# A nanobody against a DUF2620 domain-containing protein

The target was a DUF2620 domain-containing protein from the Terrabacteria group.

Target sequence: MKIAIGGMQKREMEEAVKKACPEAETIVTTDMGAVPLLKDGRADYYFGACESGGGAAISILIGLMGYGKCCTVCKNGGKPNEEEIRKYVKDGKICFGMTVSNIDGTVPVLMKVLLEQENH

Starting nanobody, numbered sequentially along the chain: QVQLVESGGGLVQPGGSLRLSCVASGFTSIFTSMNWFRQAPGKEREFVAGVWYEGDETYYADSVKGRFTVSRDDAKNTVYLQMNSLKPEDTGVYYCKRRDARTNRILWGQGTQVTVSS

Structure prediction before any mutation:
Amino acid sequence: MKIAIGGMQKREMEEAVKKACPEAETIVTTDMGAVPLLKDGRADYYFGACESGGGAAISILIGLMGYGKCCTVCKNGGKPNEEEIRKYVKDGKICFGMTVSNIDGTVPVLMKVLLEQENH
Amino acid sequence: QVQLVESGGGLVQPGGSLRLSCVASGFTSIFTSMNWFRQAPGKEREFVAGVWYEGDETYYADSVKGRFTVSRDDAKNTVYLQMNSLKPEDTGVYYCKRRDARTNRILWGQGTQVTVSS
């Protein structure tokens, strides 16, 4: 599993991904740089954080990958919802935005759902 | 069950050509991406060429640009890799990778060996 990382707090995001799944490969990049990686399959998913979780970290991805490929999985003041994330993944989402304030709470839930996809 | 099966590998001399195929069997499926990767002994797997379905966008690693061409036949659920002007450095196992649009799952084939040697 290869995760392209953009947005804010990329080091913290990379650490959270590696903690949740040590076998995961991470590619620290920019929002713009992630697009060709996703399209040519060098990355499987994009994770990006912003201050509010309101979508700033995925706005370029929405424009270049399409709205149907992108979602926000945790906004500031909120919690990740595992069932909601399963629905997003089932609906074809591959670009995931979240608040910087809850990277550590969000990434484990997101990775759990994505790893379930690979085991089928 | 969707399975990806690669074929068309073999032994070829430098400068020769091969055409790889990747067919999806089991049922008709819709994909968002189709990609070729390769792995030489003792090396990490590397990207070779790919197609992003929306917009029919093609991508090539710098090492194969101008020599390899990816194409597809959606009616047959098949992706091709035409490999021309082959070099010993192109030796490796070639894998097909595809993302299923309905399930959002990533599927890999078993690989086909390409050997470029005198």

All structures here were computed, and each reported effect rests on a model's assessment of the interface, not on a measurement.

## The CDR2 and CDR3 loops

The first mutant carried E54W in the nanobody's CDR2, where the glutamate only grazed the target's M65. It was predicted to impair binding severely, and the model could not place the nanobody reliably. A bulky, nonpolar ring may have been hard to accommodate at this edge of the interface.

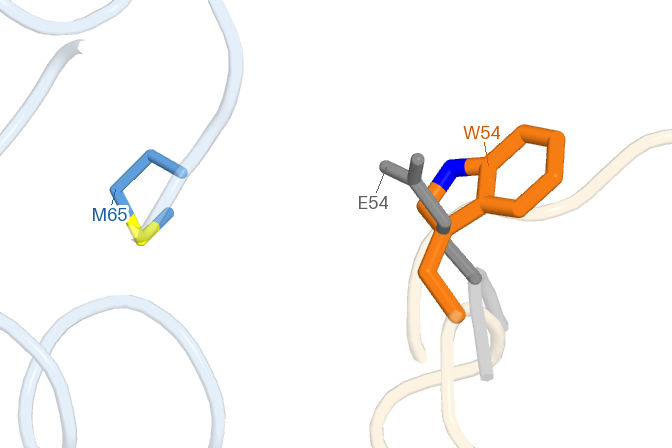
E54W near the target's M65, with the old side chain in gray, the new one in orange and target residues in blue. Throughout, dashed lines are the polar contacts of just the one model drawn; some don't hold up in repeat predictions, and the text doesn't count them.

K97T changed a CDR3 lysine that formed a salt bridge with the target's D44 and a hydrogen bond to the backbone of its G41. The predicted effect was strongly negative, with no dependable binding geometry. Threonine is short and uncharged, so it probably could replace neither interaction.

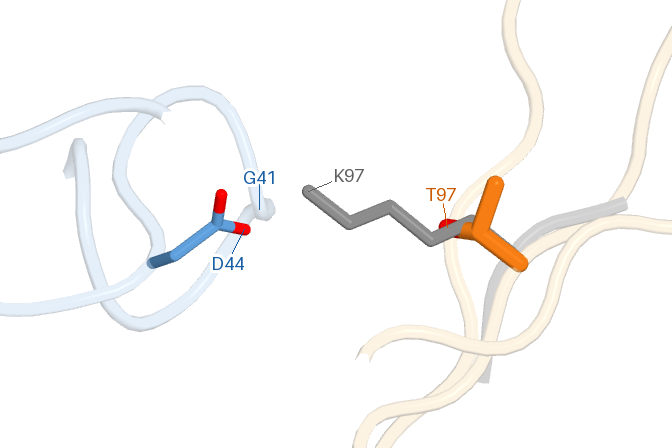
K97T laid onto the earlier pose, with the target's G41 and D44.

Next came W52R together with R99Y. In CDR2, W52 rested against the target's K39, M65 and K69; in CDR3, R99 hydrogen-bonded to the backbone of the target's D44 and lay against its I94. This was expected to be a far weaker binder, and its placement was uncertain. An arginine between target lysines could be repelled, but this pair could not separate the two effects.

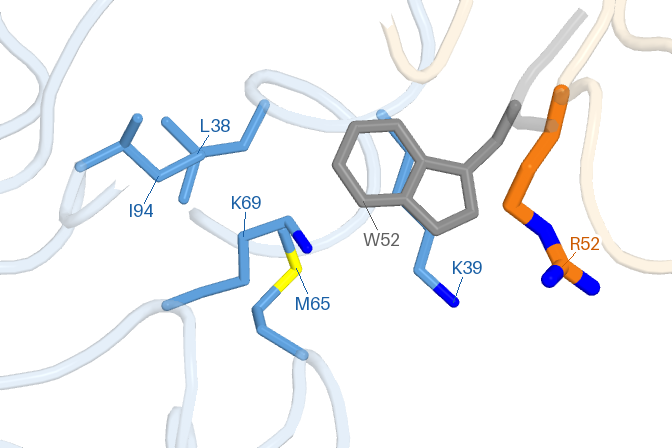
W52R laid onto the earlier pose, with the target's L38, K39, M65, K69 and I94.

N104Y replaced a CDR3 asparagine that hydrogen-bonded to the backbone of the target's V89 and K93 and sat against G92. Affinity was expected to fall sharply, and no trustworthy complex emerged. Asparagine's compact amide can both donate and accept hydrogen bonds, and a tyrosine probably could not match its fit to this loop.

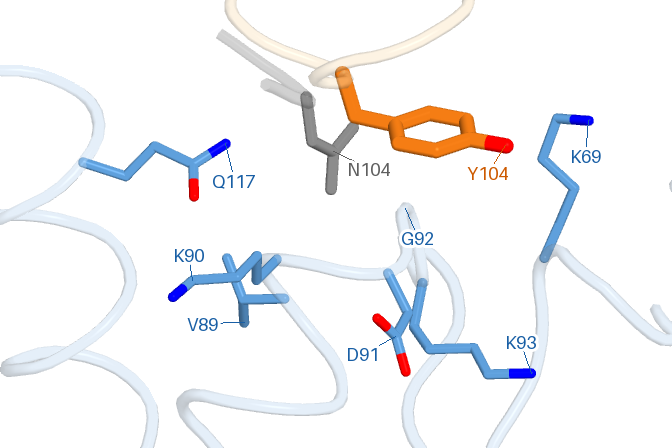
N104Y with the target's K69, V89 to K93 and Q117.

A101F put a ring at a CDR3 position with no consistent target contact. It was predicted to impair binding. The phenylalanine reached the target's K69 and I94, and the nanobody's Y53 gained a hydrogen bond to K69, but its R99 lost touch with I94. The ring may have displaced a more useful interaction.

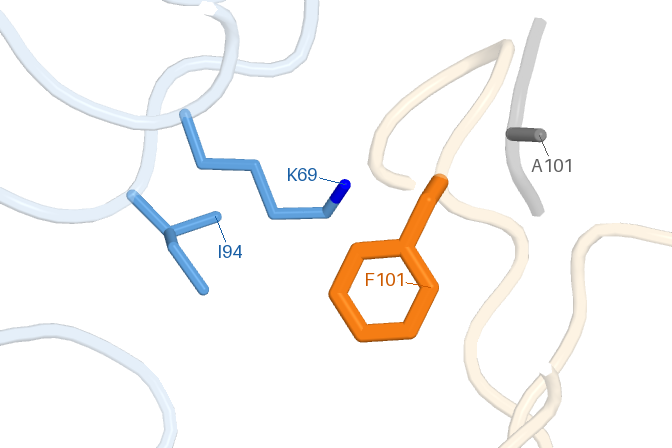
A101F with the target's K69 and I94.

## The CDR2 strand and nearby loops

T58I altered a CDR2 threonine that had no lasting contact with the target. This mutation was expected to enhance affinity, and the mutant replaced the starting design as the current lead. Isoleucine made no lasting contact either, so any benefit was probably indirect, perhaps through steadying the strand.

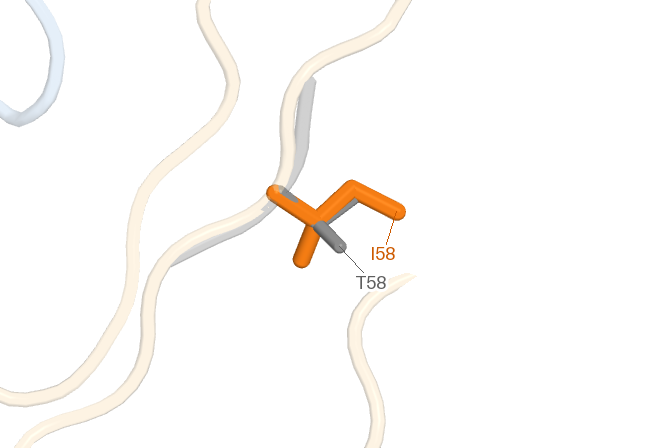
T58I, with no target residue close enough to be drawn.

Y59F removed the hydroxyl from the neighbouring tyrosine, which leaned on the target's K39 and D40. Predicted binding was essentially unchanged, and the mutation was not kept. Phenylalanine retained those contacts and also touched the target's P36, suggesting that the hydroxyl contributed little.

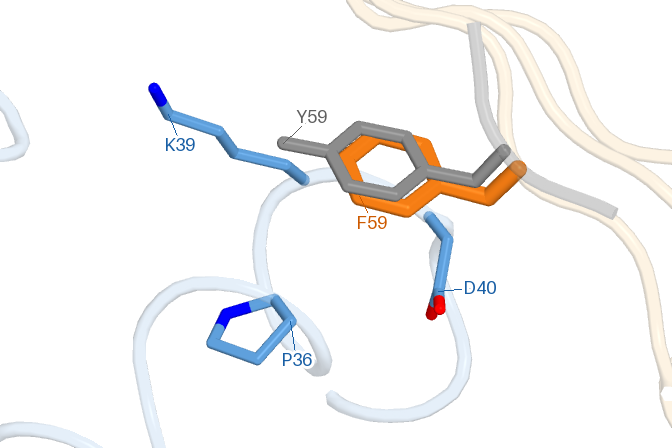
Y59F with the target's P36, K39 and D40.

The next mutant combined S33W, at a CDR1 serine that brushed the target's K39, with N104G, at the asparagine bonded to the target's V89 and K93. The predicted effect was strongly negative, and the model settled on no clear arrangement. Crowding by tryptophan and loss of the amide were both plausible causes.

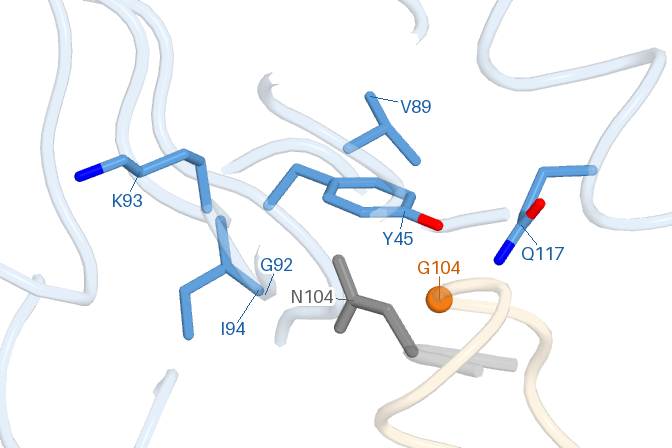
N104G laid onto the earlier pose, with the target's Y45, V89, G92, K93, I94 and Q117.

Y59G removed the whole side chain that lay against the target's K39 and D40. It was expected to reduce affinity greatly, and the complex could not be modelled with confidence. Glycine makes a backbone more flexible, so the damage may have come from loosening the strand rather than from the missing contacts.

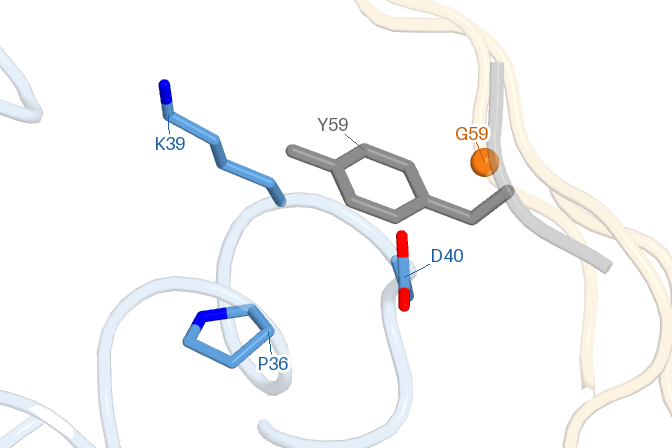
Y59G with the target's P36, K39 and D40.

## CDR3 and the target's C-terminal region

R102S shortened a CDR3 arginine that only skimmed the target's K90. The predicted effect was neutral, so the current lead stayed. Serine kept the same marginal contact, implying that neither length nor charge mattered much here.

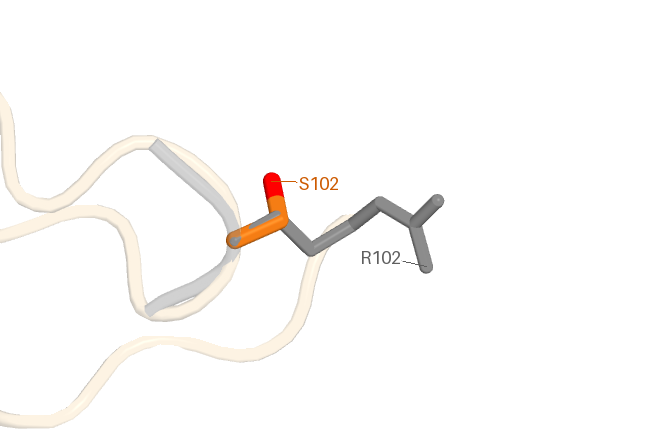
R102S, with no target residue close enough to be drawn.

M34N and R105M were made together. M34, in CDR1, had no regular target contact, while R105, in CDR3, lay along the target's Q117 and H120 and hydrogen-bonded to their backbone. The pair was predicted to improve binding, and both mutations joined T58I in the current lead. N34 stayed clear of the target, and M105 touched Q117 without the hydrogen bonds. Those bonds seemed dispensable, but the contacts did not explain the gain, and neither mutation could be credited alone.

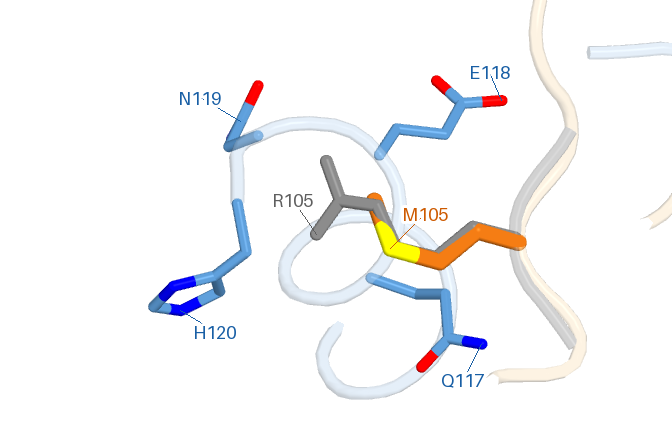
R105M with the target's Q117, E118, N119 and H120.

N104H revisited the asparagine bonded to the target's V89 and K93, which also touched G92 and now bonded to Q117 through its own backbone. The mutant was expected to be a much weaker binder. Histidine lay against the target's D91 and G92 and bonded to the G92 backbone, giving up the original hydrogen bonds. Even a polar ring apparently could not reproduce the amide's geometry.

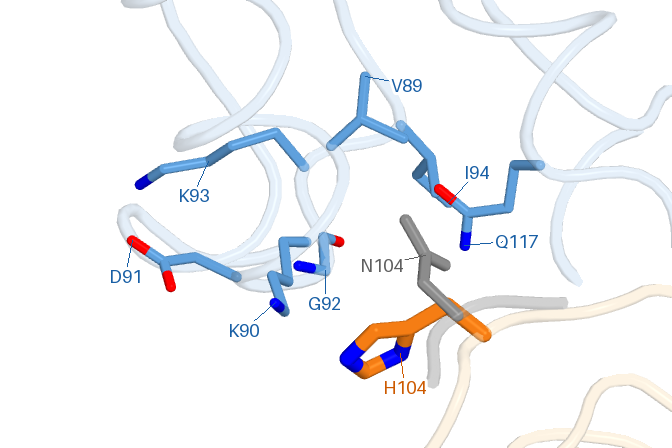
N104H with the target's V89 to I94 and Q117.

## Around the target's K39 and D44

E57S changed a CDR2 glutamate that rested against the target's K39 and formed a salt bridge with it. The predicted effect was negative. Serine made no persistent contact, presumably because it lacked both the reach and the charge.

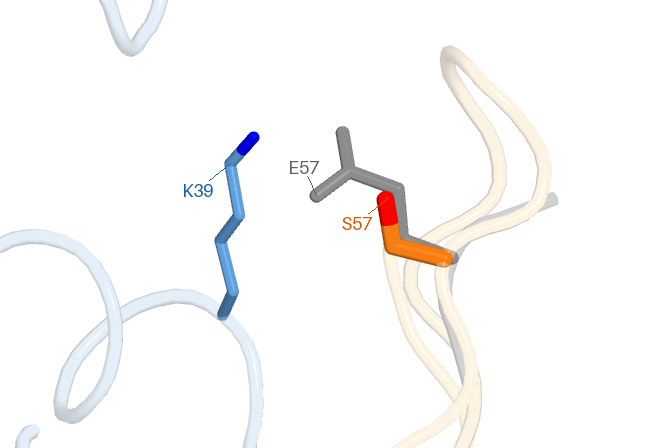
E57S with the target's K39.

R99Y was then tested alone, replacing the arginine that bonded to the target's D44 backbone and touched I94. It was predicted to impair binding severely, leaving the nanobody's position unresolved. A rigid ring probably could not follow arginine's path to that backbone. R99Y might therefore have sufficed to spoil the earlier pair, leaving the effect of W52R unknown.

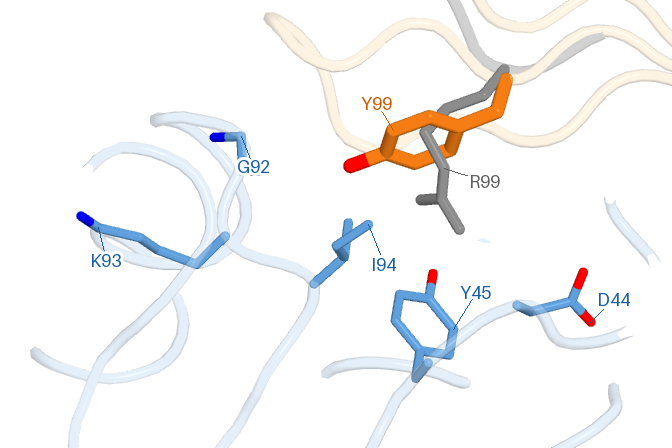
R99Y laid onto the earlier pose, with the target's D44, Y45, G92, K93 and I94.

E54L was paired with K97S, changing the glutamate near the target's M65 and the lysine that engaged its G41 and D44. A large drop in affinity was expected, and no reliable complex was found. Like threonine, serine could not supply the salt bridge, though the leucine may also have contributed.

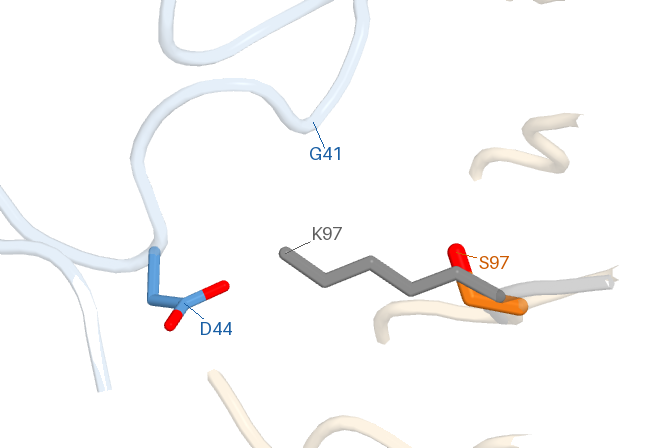
K97S laid onto the earlier pose, with the target's G41 and D44.

S33G trimmed the CDR1 serine that lightly touched the target's K39. This mutant was expected to be a weaker binder. Glycine made no stable contact; the nanobody's Y59 gained the target's P36, while its framework residue F37 lost G41. These changes suggested a small shift in how the nanobody sat.

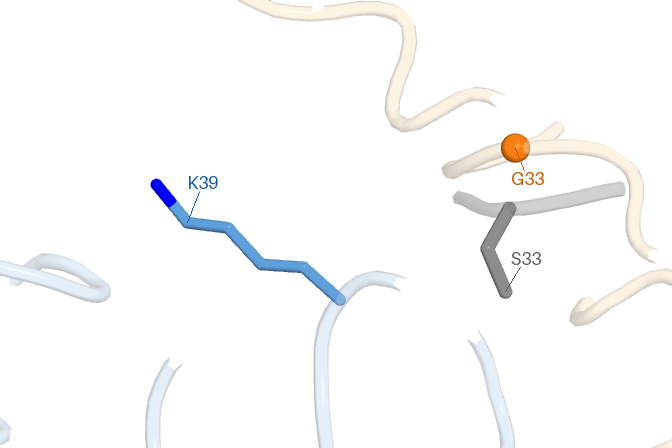
S33G with the target's K39.

E54L on its own replaced the glutamate that grazed the target's M65. It was expected to reduce affinity, though less than when paired with K97S. Leucine did not engage the target, and the nanobody's W52 lost contact with the target's K69. Since tryptophan had also fared poorly, a polar or acidic residue may suit this position near a lysine-bearing surface.

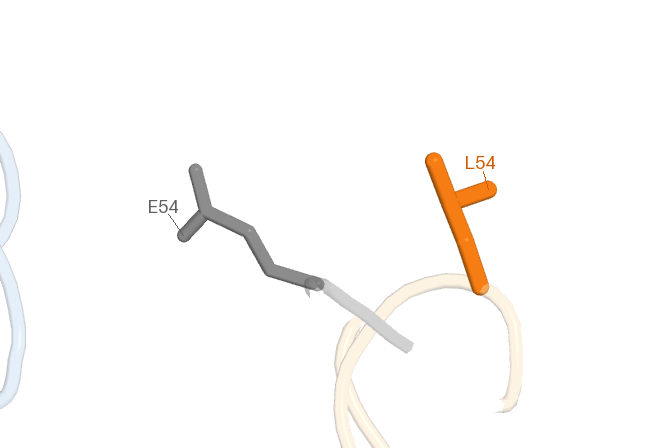
E54L with the old binder laid onto the new pose and no target residue close enough to be drawn.

Y59N put a small amide in place of the ring resting on the target's K39 and D40. It was predicted to improve binding, and the mutant became the current lead. Asparagine made no consistent target contact, so the contacts did not explain the gain. With phenylalanine neutral and glycine harmful in an earlier lead, the position seemed to need a side chain, but not necessarily a ring.

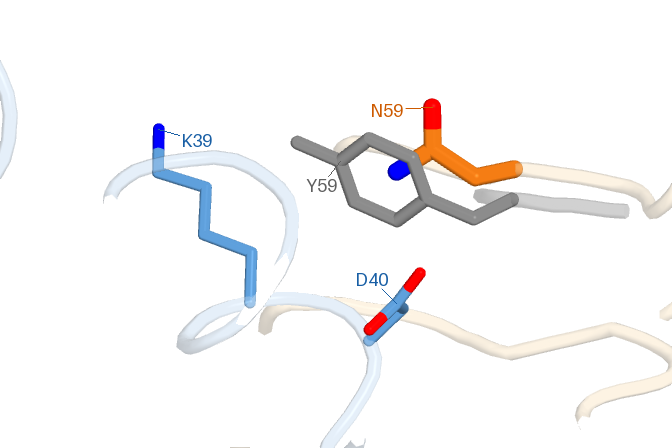
Y59N with the target's K39 and D40.

## The whole interface

The best design carried M34N, T58I, Y59N and R105M. It was expected to be a far stronger binder than the starting nanobody, and its interface was modelled with confidence.

Final sequence: QVQLVESGGGLVQPGGSLRLSCVASGFTSIFTSNNWFRQAPGKEREFVAGVWYEGDEINYADSVKGRFTVSRDDAKNTVYLQMNSLKPEDTGVYYCKRRDARTNMILWGQGTQVTVSS

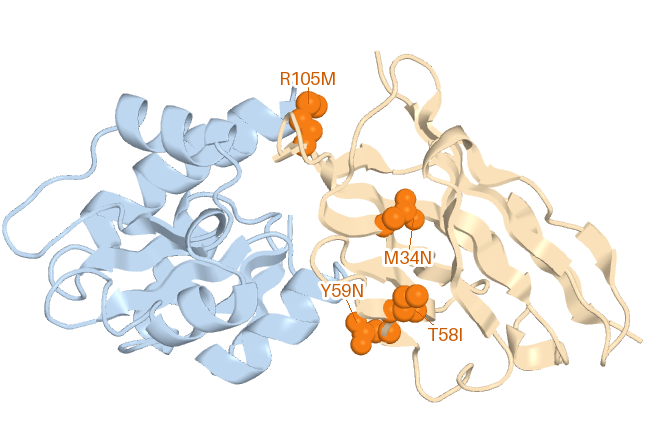
The final complex, with the target in pale blue, the nanobody in pale orange and side chains that differ from the start as orange spheres.

The predictions favored keeping the CDR3 residues that reached the target's backbone: lysine at 97 for G41 and the charge of D44, arginine at 99 for D44 and neighbouring contact with I94, and asparagine at 104 for V89 and K93. They also favored an acidic residue at nanobody position 57, opposite the target's K39. The nanobody's W52 covered the target's K39, M65 and K69, while its N35, F37 and F47 met the D40 to R42 stretch, although none of these was tested alone.

The predicted gains came from around this core: isoleucine at 58, asparagine at 59, and the pairing of N34 with M105. The models disfavored short, neutral side chains at nanobody positions 57 and 97, rings at 99, 101 and 104, large nonpolar residues at 54, and glycine at 33 or 59. Overall, they favored preserving well-placed polar interactions over adding bulk to gain contact.